Minibinder design against an HTH hxlR-type domain-containing protein

Target, from Candidatus Kaiserbacteria: MPRKLPKVCTDCPMSTATKLVGDFWLLLILRALIATSPLRFTQLVELLPGISRRTLTLKLKLAEEEGLITRTEFLVHPPRVEYAITSYGKKLKPVLTAINTFANVPK

Starting minibinder, 65 residues: SLLEMFANMSQEEFFEFLRVLLDVLRREERKAEKKGGKEGERDAALFRMLRRMIEAMAEAQKAAN

Computed backbone of the complex, before any changes:
């Protein structure tokens, strides 16, 4: 049986908004890296208030596997890891522009 | 901020937001398909992946309603 709950608060915008933020983290990570690359993990956490470290780890892994970002590990002590947008990831700029426009329309 | 927007978004605003995203994604996917070649095919796959993700979100929210 699917684990999905049959009922969620349908008139509860806060609950819906929480789910949406979780679903959009990949796009928000890519927006941050398009604006500034390279970034370290902790810098991404600072730029994305509310993201859990577990969620960030999972989304960065997905983005790397899809070729949207690179992950560079520096063999230093202590180890340093940096993330950067690829030219392929920059193809998302029109999508990210749409998000910014929607978010910034005053009403 | 984007987090504040999502926190305050009504269901009607949410579906309008998804519609806007899907329109952009469909347009970019079609543009990449018309461009063709390896770059066009790769770009189309990216936009298709994102479109399918957004469509799944929209379907899940409709089922919850």
């Amino acid at each position: 049986m699917p684990r999905k709950l049959p009922k969620v608060c349908t008139d509860c915008p806060m609950s819906t908004a929480t789910k949406l933020v979780g679903d959009f983290w990949l796009l928000l990570i890519l927006r941050a890296l398009i604006a500034t690359s390279p970034l370290r993990f902790t810098q991404l956490v600072e730029l994305l208030p509310g993201i859990s470290r577990r969620t960030l780890t999972l989304k960065l892994k997905l983005a790397e596997e899809e070729g949207l970002i690179t992950r560079t590990e520096f063999l230093v002590h202590p180890p340093r890891v940096e993330y950067a947008i690829t030219s392929y990831g920059k193809k998302l700029k029109p999508v990210l522009t749409a998000i910014n426009t929607f978010a910034n329309v005053p009403k | 901020s984007l987090l504040e927007m999502f926190a305050n978004m009504s269901q009607e605003e949410f579906f309008e937001f998804l519609r806007v995203l899907l329109d952009v994604l469909r347009r970019e996917e079609r543009k990449a398909e018309k461009k063709g070649g390896k770059e066009g095919e790769r770009d189309a796959a990216l936009f298709r992946m994102l479109r399918r993700m957004i469509e799944a979100m929209a379907e899940a929210q409709k089922a919850a309603n």

The site is a largely helical, nonpolar surface. Binder helix 1 starts against target F24, W25 and L28, helix 2 follows the target helix from P94 to F102, and helix 3 meets target Y88, K91 and L92. All structures and effects on binding here are computed predictions, not measurements. Each design is compared with its parent, the best design so far. Residues belong to the binder unless marked as the target's.

1. E28D/F47L shortens a helix 2 glutamate resting on target P94 and replaces a helix 3 ring lying against target K91. The predicted outcome for binding is a large decline. The variant cannot be placed reliably. Both smaller side chains may fall short of the target, but their effects cannot be separated.

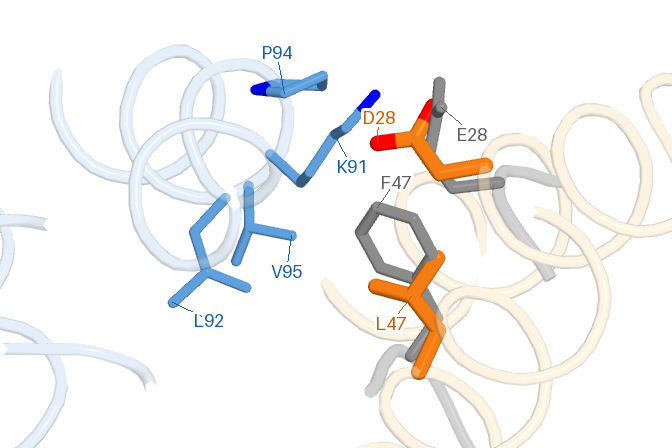
E28D/F47L overlaid on the parent's pose, with old side chains gray, new ones orange, and target K91, L92, P94 and V95 blue. Here and below, any dashes link polar atoms that lie close in one sampled model; the text counts only contacts that most of the models share.

2. V20S/M53I changes a helix 2 valine that grazes target A98 and F102 and a helix 3 methionine just reaching target D23. As far as predicted binding goes, the pair is strongly detrimental. No dependable complex emerges. Such light contacts explain little, though a polar serine or branched isoleucine could unsettle the binder's own helices.

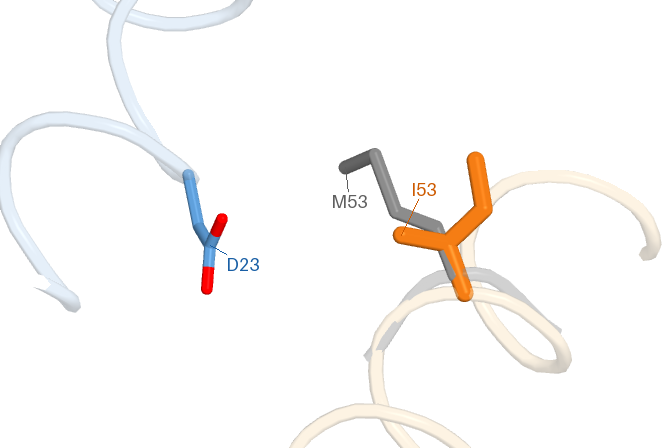
M53I overlaid on the parent's pose beside target D23.

3. L3M/F6I alters helix 1, where L3 touches target W25 and P49 and F6 meets target F24. The computed outcome for engagement of the target is an improvement, and this becomes the parent. The binder shifts: M3 lies against target V21, W25 and L28, I6 keeps target F24, and F47 gains target L92. Flexible methionine and smaller isoleucine may together fit this nonpolar patch more closely.

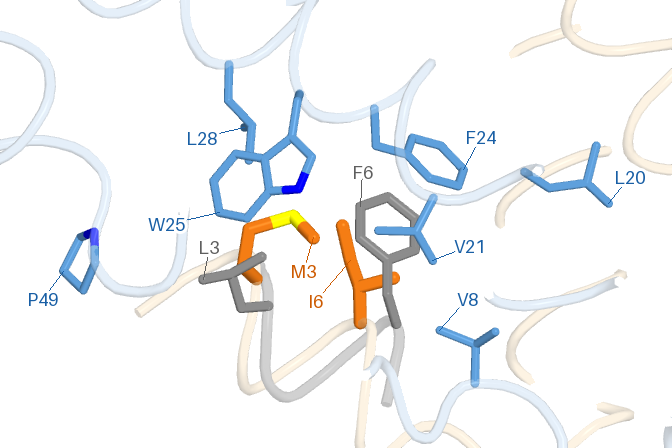
L3M/F6I among target V21, F24, W25, L28 and P49.

4. I6F/R42E restores the helix 1 ring beside target F24 and reverses the charge of R42, a helix 3 residue that leans on target Y88 and forms a backbone hydrogen bond with it. The pair greatly weakens predicted binding. The modelled placement is unreliable, leaving ring bulk and an extra acid near E39 and D43 as possible causes.

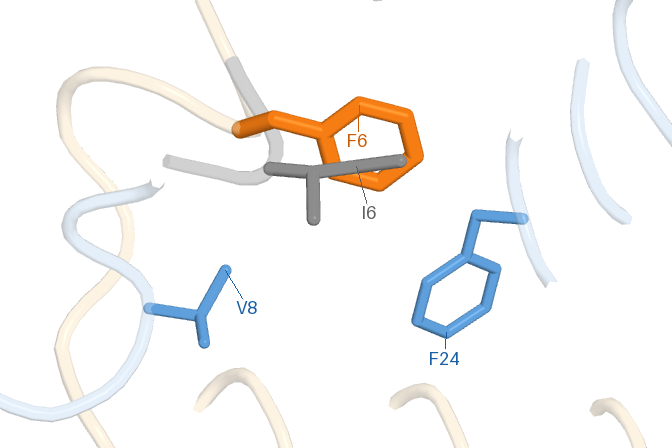
I6F superimposed on the parent's pose near target V8 and F24.

5. L21P/Q61E replaces a helix 2 leucine touching target I99 and a helix 3 glutamine brushing target C9 and L20. The prediction reads as a heavy loss for binding, with no trustworthy pose. A mid-helix proline breaks backbone hydrogen bonding and is a plausible cause, although Q61E may contribute.

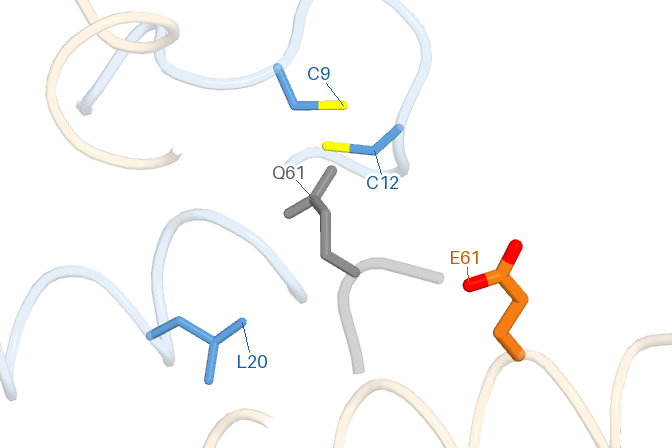
Q61E overlaid on the parent's pose near target C9, C12 and L20.

6. L18A trims a helix 2 leucine that sits against target F24. The expected outcome for binding is a decline. A18 makes no stable target contact, and the binder shifts. I54 now reaches target F24, while M53 loses target D23 and M57 loses target L20. Leucine's bulk probably helps enclose the target's ring.

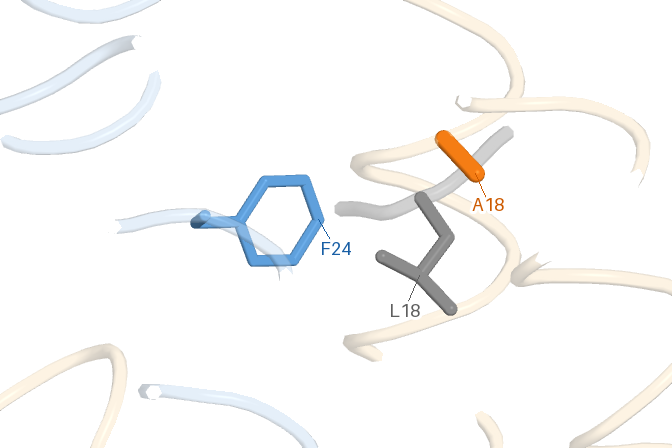
L18A beside target F24.

7. E13L/L25F changes two helix 2 residues, E13 at the fringe of target F102 and L25 against target V95. For modelled binding, the pair is highly detrimental. The binder's position becomes uncertain. Phenylalanine may crowd target V95, or losing a surface charge may be costly.

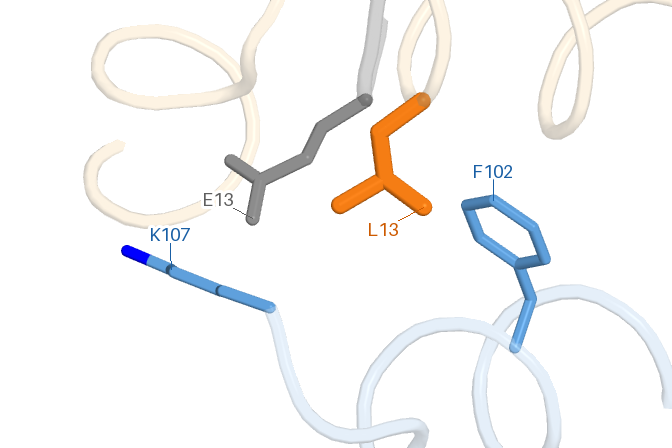
E13L near target F102 and K107.

8. V24A shrinks a helix 2 valine nestled among target P94, V95 and A98. The predicted outcome for target engagement is a loss. In the shifted pose, A24 reaches only target V95, suggesting that valine's branches are needed to fill this shallow hollow.

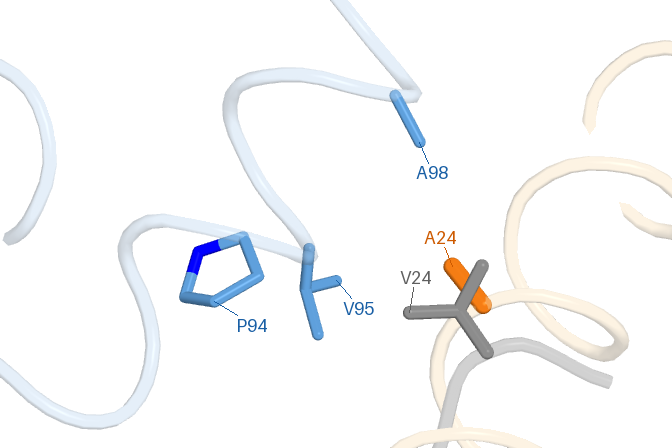
V24A with target P94, V95 and A98.

9. L2M/F17L replaces a helix 1 leucine touching target L28 and I99 and a helix 2 ring touching target F24, I99 and F102. The pair greatly improves predicted binding and is carried forward. M2 adds target A103, while L17 keeps target F24 and F102. The binder resettles, bringing S1 to target P49 and F14 to target R3, with which I6 also forms a backbone hydrogen bond. Some contacts go, including F47 with target V95. The two mutations may jointly allow a seating that engages the target's N-terminal loop.

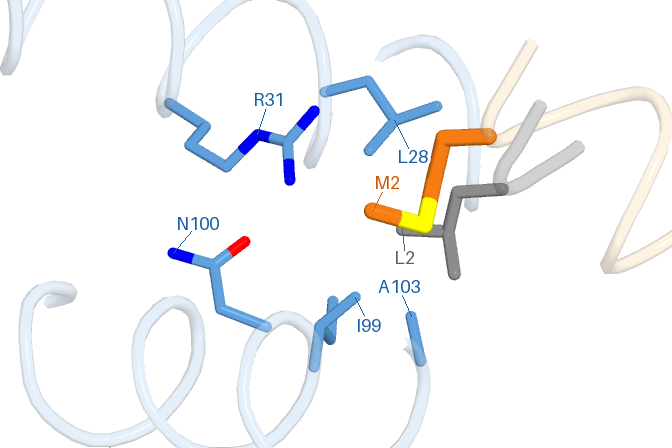
L2M among target L28, R31, I99, N100 and A103.

10. E13W/A60F puts large aromatics in place of E13, which skims target F102 and K107 from helix 2, and A60, which meets target P6 from helix 3. The computed outcome for binding is a steep decline. No well-defined pose results, perhaps because one or both rings are too large for these edges of the site.

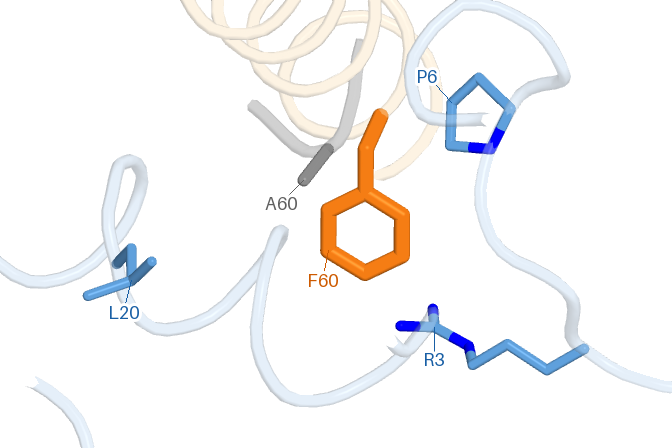
A60F near target R3, P6 and L20.

11. M9V/V20L changes M9, which touches target F102 from the loop after helix 1, and V20 in helix 2, only lightly in contact with target A98 and F102. As far as predicted binding goes, this is strongly detrimental. V9 still meets target F102 and L20 settles on target A98, but I6 and F14 lose target R3, and E16 loses target F102. A branched loop residue or extra bulk at position 20 may disturb these neighbors.

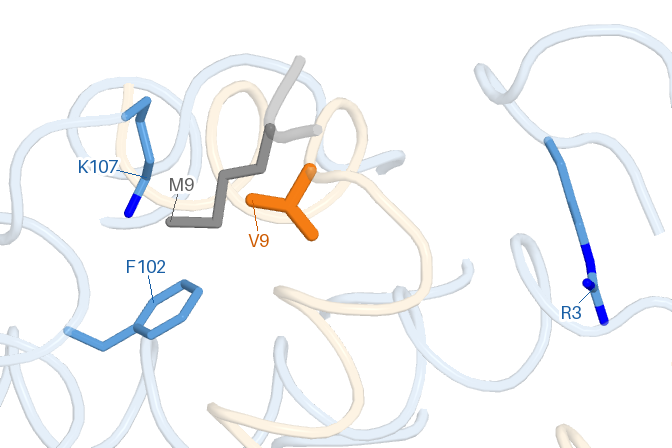
M9V with target R3, F102 and K107.

12. I6F, now alone, replaces the helix 1 isoleucine that touches target F24 and makes a backbone hydrogen bond to target R3. The modelled outcome for engagement is a loss. F6 reaches target V21 and F24, but the binder moves, the hydrogen bond disappears, and F14 leaves target R3. The ring seems too bulky for the parent's seating, which suggests that F6I contributes to the gain in design 3.

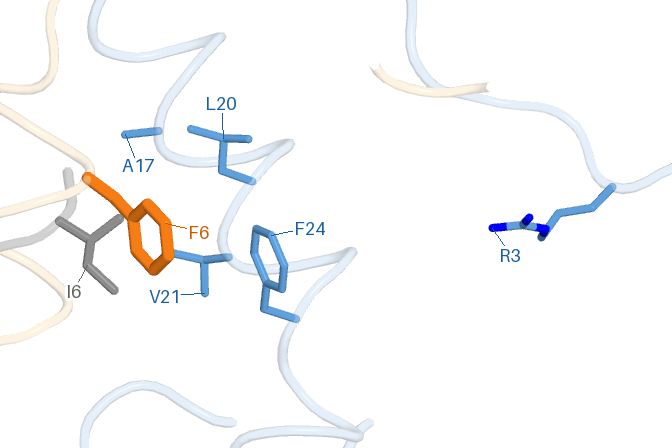
I6F among target R3, L20, V21 and F24.

13. L50I swaps a helix 3 leucine lying against target L92 for its isomer. The mutation improves predicted binding, giving a new parent. I50 keeps the same partner, and L21 gains target A98. Branching nearer the backbone may subtly adjust how the helices fit, though the contacts offer little explanation.

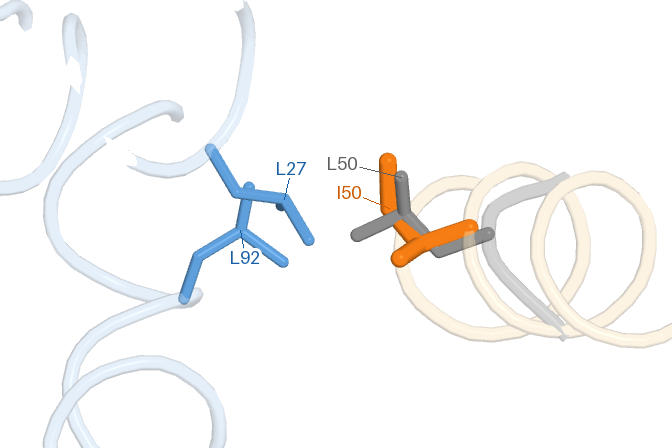
L50I with target L27 and L92.

14. M57L shortens a helix 3 methionine that spans target D23 and F24. On the prediction, this is a loss for binding. L57 touches target L20 and F24, but Q61 loses its hydrogen bonds to target R3 and the backbone of target K4, and L21 leaves target A98. Methionine's reach and flexibility probably help position the end of helix 3.

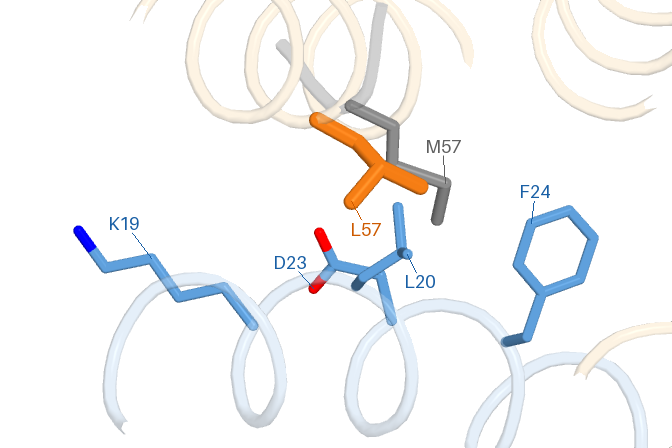
M57L near target K19, L20, D23 and F24.

15. I6M/M49W changes I6 in helix 1, in contact with target R3 and F24, and M49 in helix 3, against target E66. The predicted outcome for binding is essentially no change, so the parent stays. In a shifted pose, M6 meets target V21 and F24. W49 spreads across target R3, P6, L26, L62, E66 and L68 and hydrogen bonds to the backbone of target K4. However, positions 6 and 9 lose their backbone hydrogen bonds to target R3, so gains and losses may cancel.

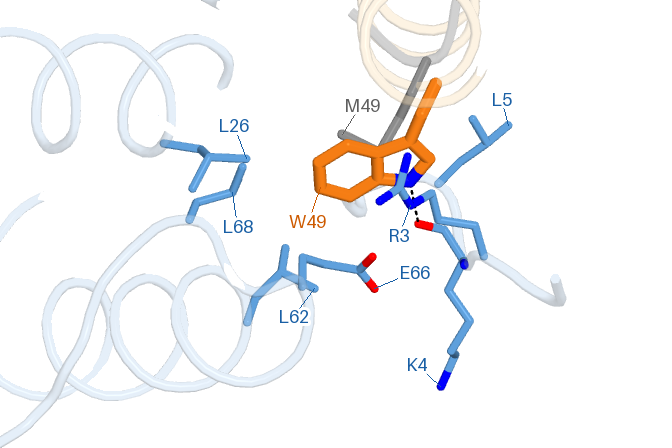
M49W among target R3, K4, L26, L62, E66 and L68.

16. F14Q/E28I alters helix 2, where F14 lies against target R3 and F24 and E28 rests on target P94. For computed binding, the pair is severely detrimental. The complex has no reliable arrangement. Glutamine may cover target F24 poorly, and isoleucine may be ill suited to the edge of the site, but neither is tested alone.

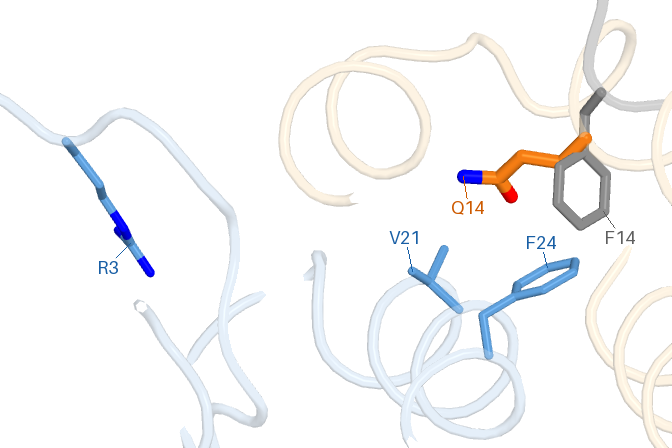
F14Q beside target R3, V21 and F24.

17. F14W/E16R enlarges the helix 2 ring touching target R3 and F24 and reverses the charge of E16, which lies along target F102. The expected outcome for engagement is a loss. W14 keeps only target F24, R16 still meets target F102, and I6 loses its hydrogen bond to target R3. The larger ring may displace the target's N-terminal loop, although the charge reversal could also matter.

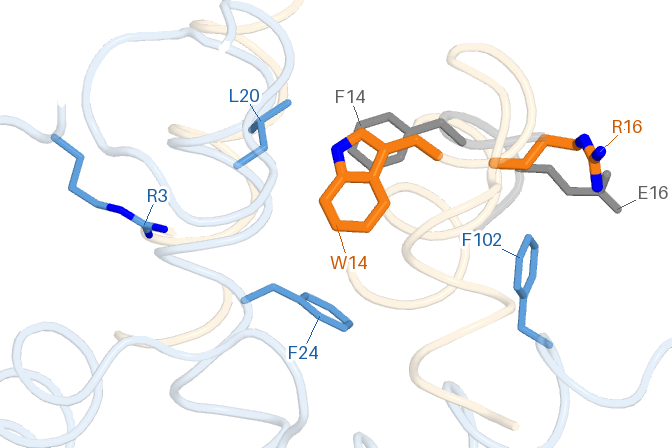
F14W/E16R with target R3, L20, F24 and F102.

The best overall is design 13, which carries L2M/L3M/F6I/F17L/L50I and is predicted to bind far better than the start: SMMEMIANMSQEEFFELLRVLLDVLRREERKAEKKGGKEGERDAALFRMIRRMIEAMAEAQKAAN

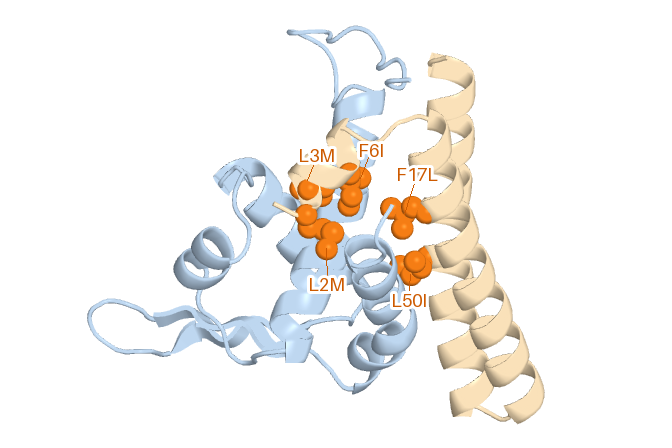
The final complex, with the target pale blue, the binder pale orange, and side chains that differ from the start as orange spheres.

The predictions favor a closely fitted nonpolar surface around target F24, supplied by M3, I6, F14, L17, L18, L21 and M57. Single mutations support isoleucine over phenylalanine at 6, leucine over alanine at 18, and methionine over leucine at 57. Methionines at 2 and 3, which reach target L28, and leucine at 17 are favored as parts of paired changes. Along target L92 to A98, the preference is for branched aliphatic residues, valine at 24 and isoleucine at 50.

Polar contacts border this surface. E39 and D43 form salt bridges with target K91, though neither is varied. Backbone hydrogen bonds from positions 6, 7 and 9, together with Q61, hold target R3, and several designs with weaker predicted binding lose some of that hold. The predictions argue against trimming positions 18 or 24 and, less directly because the mutations come in pairs, against proline within helix 2, replacing F14 or E28, and bulky nonpolar residues at 13, 25 or 60. They favor side chains that fit the space over those that simply touch more of the target.